Designing a nanobody against a YbjN domain-containing protein from Neisseria

Target, the YbjN domain-containing protein (possibly one domain of it): MKDVNSVNKIIKTFFEKKEWRFQEVKLKERNFYAFFIYFHKVESDDDNSWSIMLHIDEEGRFIQLLSILNTRELKFMEEKIKLFEFLFEINQKHKLIKCGYSNNKITYFVDVLVGDSLLTDEQLDRAFSAMLYNLNYSHENIKDYLE

Starting nanobody, numbered sequentially along the chain: EVQLVESGGGLVQPGGSLRLSCAASGRTSNIIVMAWFRQAPGQEREFVAGIVLFIGKTLYADSVRGRFTNSRDNSKNTLYLQMNSLRAEDTAVYYCAAMLLDLKTTTTLTEDNYYWGQGTLVTVSS

This is the structural model for those sequences.
Amino acid sequence: MKDVNSVNKIIKTFFEKKEWRFQEVKLKERNFYAFFIYFHKVESDDDNSWSIMLHIDEEGRFIQLLSILNTRELKFMEEKIKLFEFLFEINQKHKLIKCGYSNNKITYFVDVLVGDSLLTDEQLDRAFSAMLYNLNYSHENIKDYLE
Amino acid sequence: EVQLVESGGGLVQPGGSLRLSCAASGRTSNIIVMAWFRQAPGQEREFVAGIVLFIGKTLYADSVRGRFTNSRDNSKNTLYLQMNSLRAEDTAVYYCAAMLLDLKTTTTLTEDNYYWGQGTLVTVSS
Repeated sequence: MKDVNSVNKIIKTFFEKKEWRFQEVKLKERNFYAFFIYFHKVESDDDNSWSIMLHIDEEGRFIQLLSILNTRELKFMEEKIKLFEFLFEINQKHKLIKCGYSNNKITYFVDVLVGDSLLTDEQLDRAFSAMLYNLNYSHENIKDYLE
Repeated sequence: EVQLVESGGGLVQPGGSLRLSCAASGRTSNIIVMAWFRQAPGQEREFVAGIVLFIGKTLYADSVRGRFTNSRDNSKNTLYLQMNSLRAEDTAVYYCAAMLLDLKTTTTLTEDNYYWGQGTLVTVSS
């Protein structure tokens, strides 16, 4: 009964109800199914947006949200240490979110285990809320490190 | 738009190695997939190797798995294909391809929506 197409439809319907802008990617021959979702900042003077990729894996039994913030080149060790302490705090204290740093990029992950159950709007709401909260939290607290 | 320029093709003996490069320029920040395809004379263009950039996942056609390695530099503007243990059947024009998000449309992107380079010829012959 459950397959990637049914999960894909649930997710697409969720985005349409939210009126979120998205781009669907279906590479059937490569078994890759994803959505890219864009969120514009409400600030009047900025065309910046955040992108979240949602990847459907394990034939719909697993979903991963992923987002990236680019940093400027951090020339001094004390800057790197402050950034790492900030990210460790997120990993230690914030629910549902993981982050890491490599190659001047902060990568954020939220994993959703669906298993054989029906994927729900609440699962999607919680996953996106965790991602968006932490993107905004990072922007507000470490914007001087961000490009 | 994006421009893709392949290089590194040439003549090589069976069992040899060759490294292809693809330099991307233009709107490279919107690239979500980069891939290599090839086309032998009289054949349809076929997928060889690809990278899904957000997750770093590499994908390979079965015919090249274990012999070819796809990779990128830190800037994500250059895609490489390391080809080892080359065989005569690897002779083809190799094309770099990129898939870009289009912020002005909601069209589903599929294998039909790649941007293509001009290609580089690889000949494997004794």

All structures and binding outcomes here were predicted by computation, and none was measured.

The first trial changed the binder's CDR2 with K57M, and the predicted strength of binding grew. Lysine had made no lasting contact, whereas methionine lay against target F32 and H55. A flexible, nonpolar chain probably suited these rings better than a charged one. This variant became the incumbent, the best design so far and the basis for the next change.

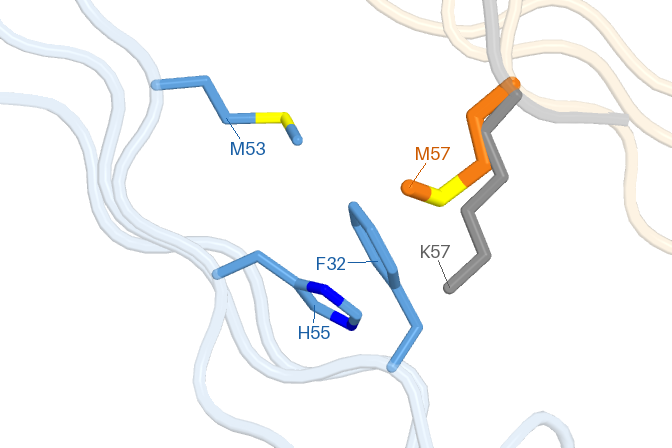
K57M beside target F32, M53 and H55, with the old binder overlaid on the new pose, the old side chain gray, the new one orange and target residues blue. Here and below, any dashes link polar atoms that lie close in one sampled model; only those that persist from model to model count as bonds in the text.

With N113D in CDR3, the binder was expected to bind the target about equally well. Neither asparagine nor aspartate held a steady contact, so the added charge apparently had little to act on. The incumbent stayed.

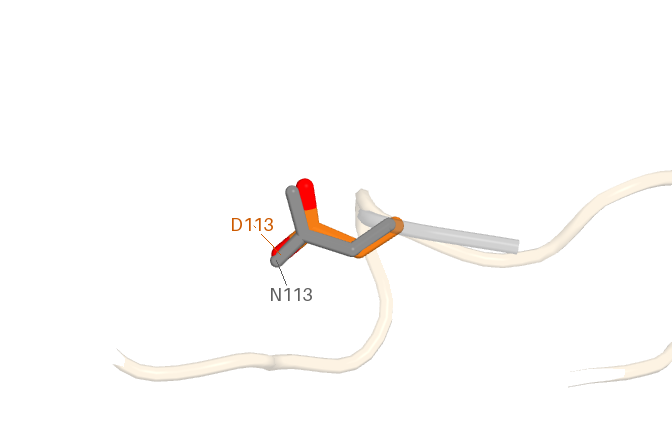
N113D, with no target residue near enough to draw.

The predicted affinity of the L59Y+L103Q variant was lower than the incumbent's. In CDR2, L59 had rested on target F32, while tyrosine met target R30 instead. In CDR3, L103 had spread across target R21, F22, Q23 and Y38, while glutamine kept only the Y38 packing and made a backbone hydrogen bond to R21. Lost nonpolar contact may explain the result, though neither change was tested alone. Both were dropped.

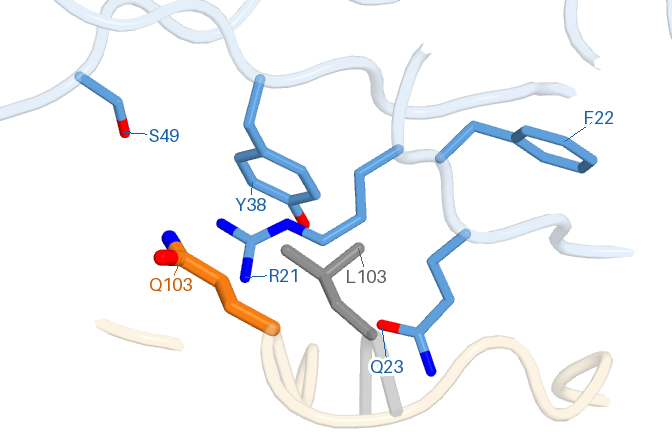
L103Q among target R21, F22, Q23 and Y38.

When the binder took on V52T+T110S, the computed result was a large loss of binding. V52 in CDR2 had touched target F32 and F36, but threonine kept only F32. Position 110 in CDR3 grazed target K26 and L27 with either side chain. A hydroxyl placed among aromatic rings was a plausible cost, but the paired changes left the blame uncertain. The incumbent stood.

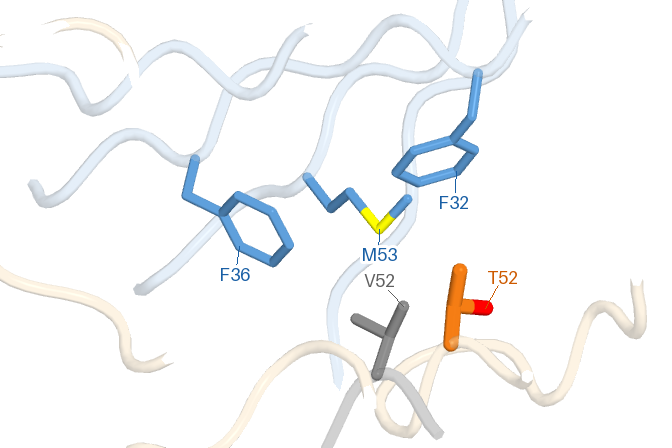
V52T beside target F32, F36 and M53.

Once V33I was introduced in CDR1, the modelled binder held the target more tightly. Valine had made no steady contact, and the longer isoleucine just reached target V25, L27 and F32. The touch was light, but the extra carbon may have helped fill a gap beside this hydrophobic patch. The incumbent now carried K57M+V33I.

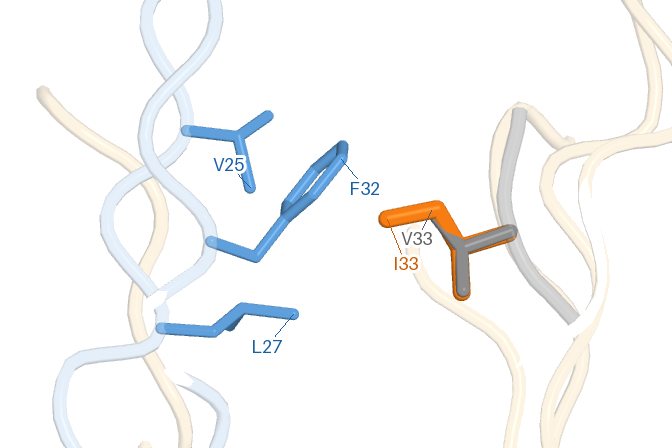
V33I near target V25, L27 and F32.

The L101I variant showed essentially unchanged predicted binding. Both isomers at this CDR3 position sat against target Q23 and Y38, suggesting that this surface was indifferent to where the chain branched. Leucine was kept.

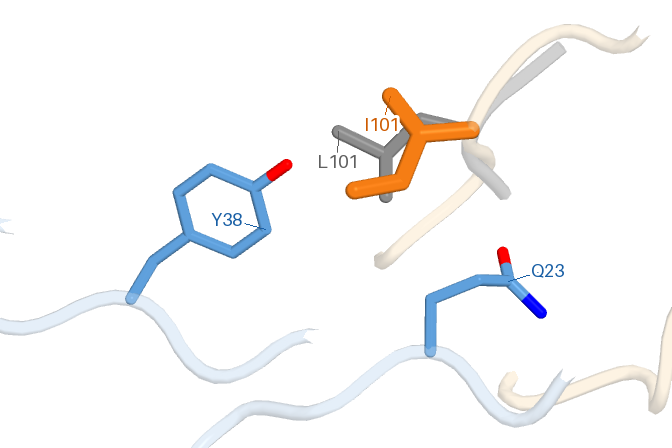
L101I beside target Q23 and Y38.

For F54D+K104N, the computed strength of binding stayed about level. In CDR2, F54 had packed against target S51, M53, S67 and I68, whereas aspartate only brushed target I68 and K105. In CDR3, position 104 went from no stable contact to a faint one with target R21. The contacts did not explain why losing so much packing cost so little. The pair was not adopted.

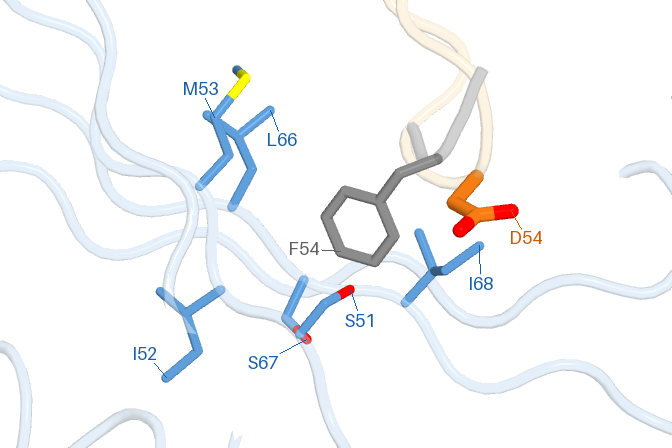
F54D near target S51, M53, S67 and I68.

With I55V in CDR2, the binder was predicted to bind about as well as the incumbent. The smaller valine still lay against target M53 and L66, so isoleucine's extra carbon seemed to add little. The incumbent was retained.

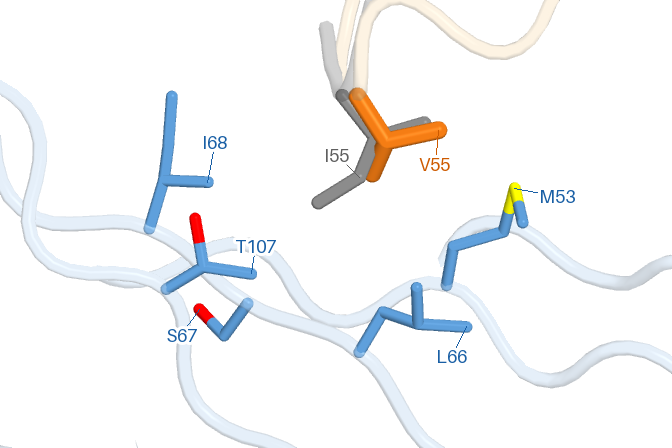
I55V beside target M53, L66, S67 and I68.

The modelled affinity of the L53W+F54D variant, with both changes in CDR2, was higher than the incumbent's. Aspartate again gave up the phenylalanine's packing, but this time made a backbone hydrogen bond to target K105. Binder V52 also gained contact with target M53, and binder M57 with target L66. Neither leucine nor tryptophan at position 53 touched the target steadily. Since F54D had brought no gain alongside K104N, tryptophan may have helped indirectly by reseating the loop, although it was never tried alone. Both changes joined the incumbent.

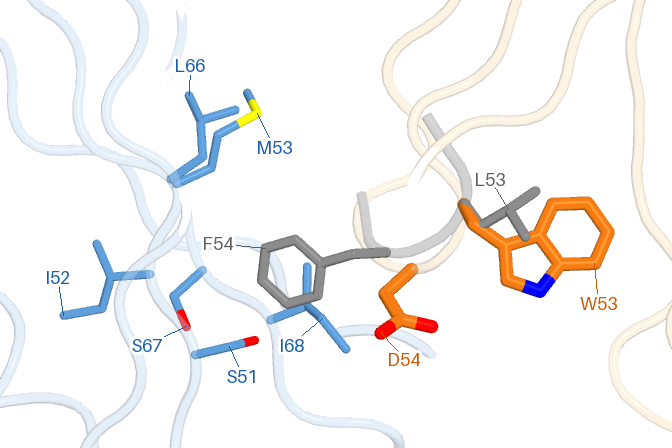
L53W+F54D near target S51, I52, M53, L66, S67 and I68.

When the binder took on D54H, the result was a predicted loss of binding. Histidine lost the hydrogen bond to target K105 and only skimmed target I68, while binder R72 came close to the like-charged K105. Farther off, binder E111 traded its contacts with target L27 and the K28 and E29 backbone for a salt bridge to target R30. Aspartate's negative charge may have better suited the neighbourhood of the lysine, and D54 stayed.

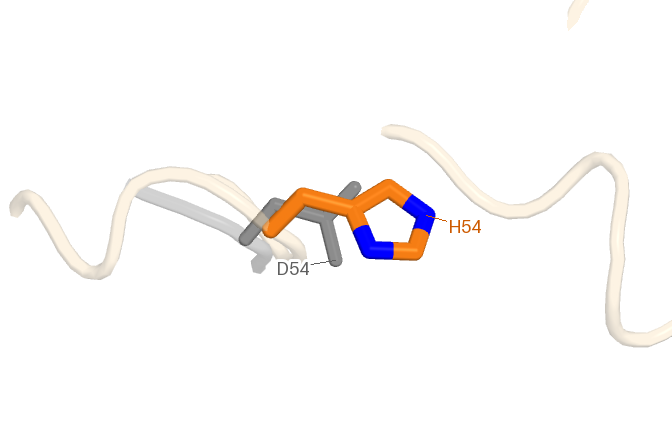
D54H, with no target residue close enough to be shown.

Once I32L was made in CDR1, the binder was expected to hold the target much as before. Either side chain rested on target F36, whose ring apparently accepted both aliphatic shapes. The change was not kept.

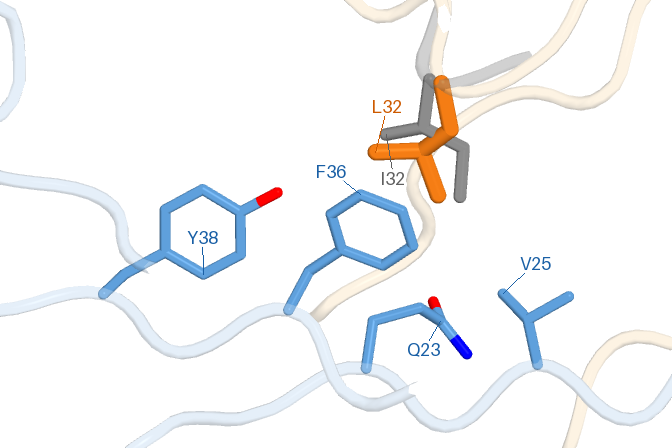
I32L near target Q23, V25, F36 and Y38.

The G56T variant showed reduced binding in the prediction. This CDR2 glycine had lightly touched target K105, and threonine found no steady partner. Binder W53 gained packing against target F36, S51 and I52, but binder V52, D54 and I55 lost their respective contacts with target F36, K105 and M53. Glycine permits backbone shapes that a branched residue resists, so threonine probably distorted the loop. Glycine remained.

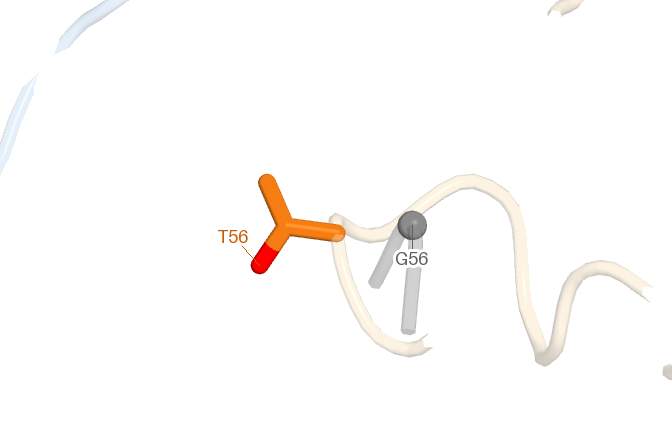
G56T, with the old binder overlaid on the new pose and no target residue near enough to draw.

For E111Q+Y114R in CDR3, the predicted strength of binding shrank sharply. E111 had packed against target L27 and E29 and hydrogen-bonded to the backbone of target K28 and E29, whereas glutamine only grazed that stretch. Arginine at 114 replaced a faint touch on target L27 with a salt bridge to target E29. Removing a like-charge pairing and adding a salt bridge looked sensible on charge alone, but the lost backbone bonds may have mattered more. The two effects could not be separated, and both changes were discarded.

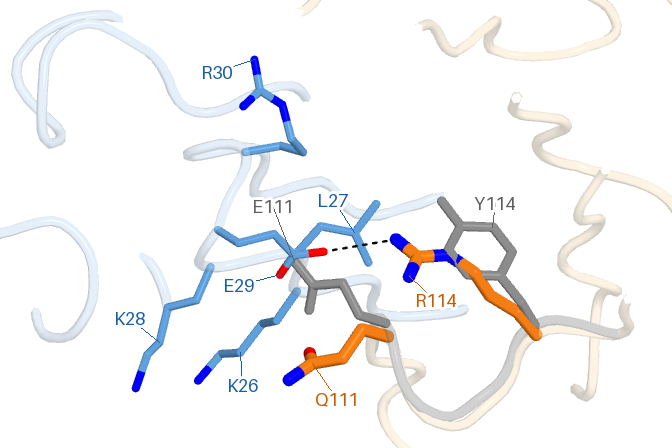
E111Q+Y114R beside target K26, L27, K28, E29 and R30.

With E111Y alone, the binder was predicted to bind worse. Tyrosine preserved the packing against target L27 and E29 but not the hydrogen bonds to the target backbone. As with glutamine, this suggested that the carboxylate, a good acceptor for backbone amides, was worth its closeness to the acidic target E29. Glutamate was kept.

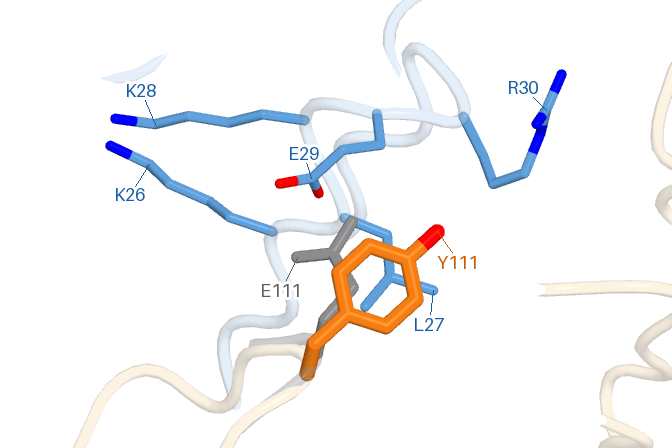
E111Y beside target K26, L27, K28, E29 and R30.

The computed affinity of the I33V variant was lower than the incumbent's. Returning to valine removed the light contacts with target V25, L27 and F32, and binder D54 lost its hydrogen bond to target K105. Isoleucine had thus been favored in two different backgrounds, and it stayed.

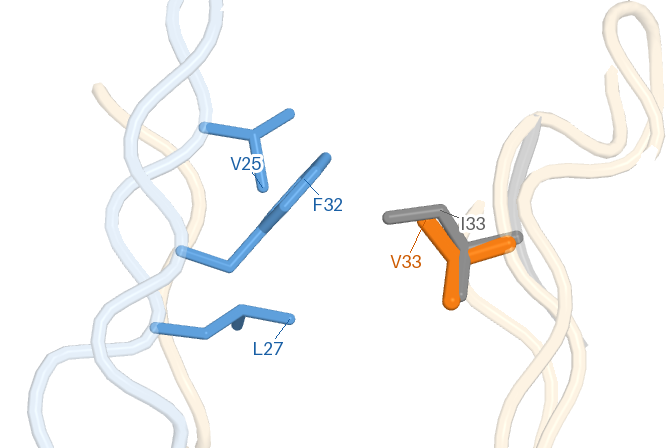
I33V near target V25, L27 and F32.

When the binder took on D102N in CDR3, the result was no appreciable change in predicted binding. Both residues made a backbone hydrogen bond to target Q23, which presumably did not depend on the side chain's charge. The incumbent stood.

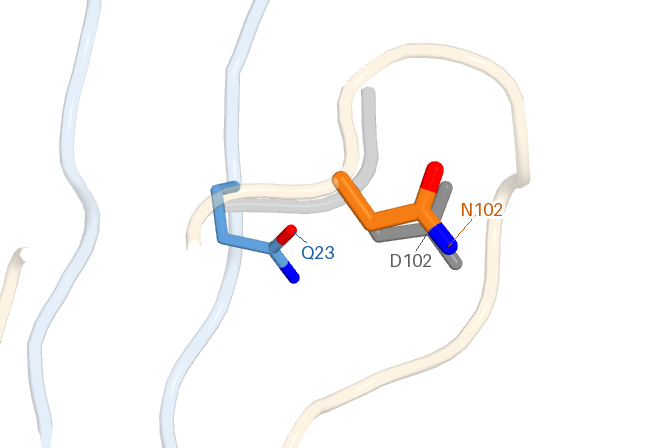
D102N beside target Q23.

The best design overall carried V33I+L53W+F54D+K57M. It was predicted to bind far better than the starting nanobody, and its interface was modelled with confidence.

Final sequence: EVQLVESGGGLVQPGGSLRLSCAASGRTSNIIIMAWFRQAPGQEREFVAGIVWDIGMTLYADSVRGRFTNSRDNSKNTLYLQMNSLRAEDTAVYYCAAMLLDLKTTTTLTEDNYYWGQGTLVTVSS

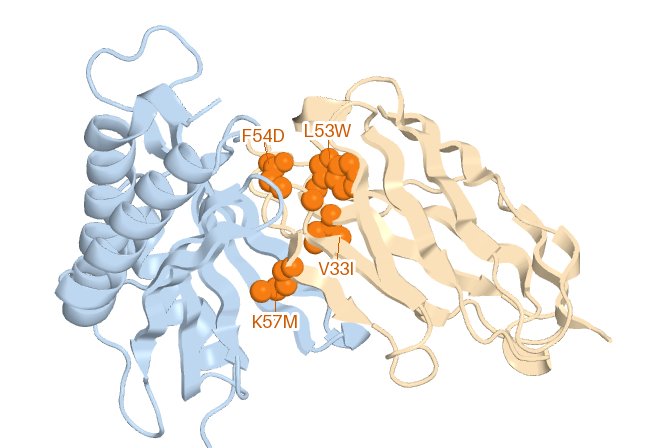
The whole final complex, with the target pale blue, the binder pale orange and the side chains of V33I+L53W+F54D+K57M as orange spheres.

The predictions favored nonpolar side chains over the target's strand residues V25, L27, F32, F36, M53 and L66. On the binder, that meant methionine at 57 and isoleucine at 33, each supported by single changes, with V52 and L59 retained on less direct evidence. Position 32 accepted isoleucine or leucine, and 55 accepted isoleucine or valine. CDR2 fared best with W53 and D54 together, the latter bonded to target K105, and with glycine at 56.

In CDR3, the favored design kept leucine at 101 (isoleucine also served) and at 103, both against target Q23 and Y38. Binder D102, T107, T108 and L109 hydrogen-bonded along target Q23, E24 and K26, though positions 107 to 109 were never varied. Glutamate at 111 appeared to anchor the loop to the backbone of target K28 and E29. The predictions argued against histidine at 54, threonine at 56 and giving up the carboxylate at 111. More tentatively, since these came in paired changes, they disfavored polar replacements for binder V52 and L103, and tyrosine at 59.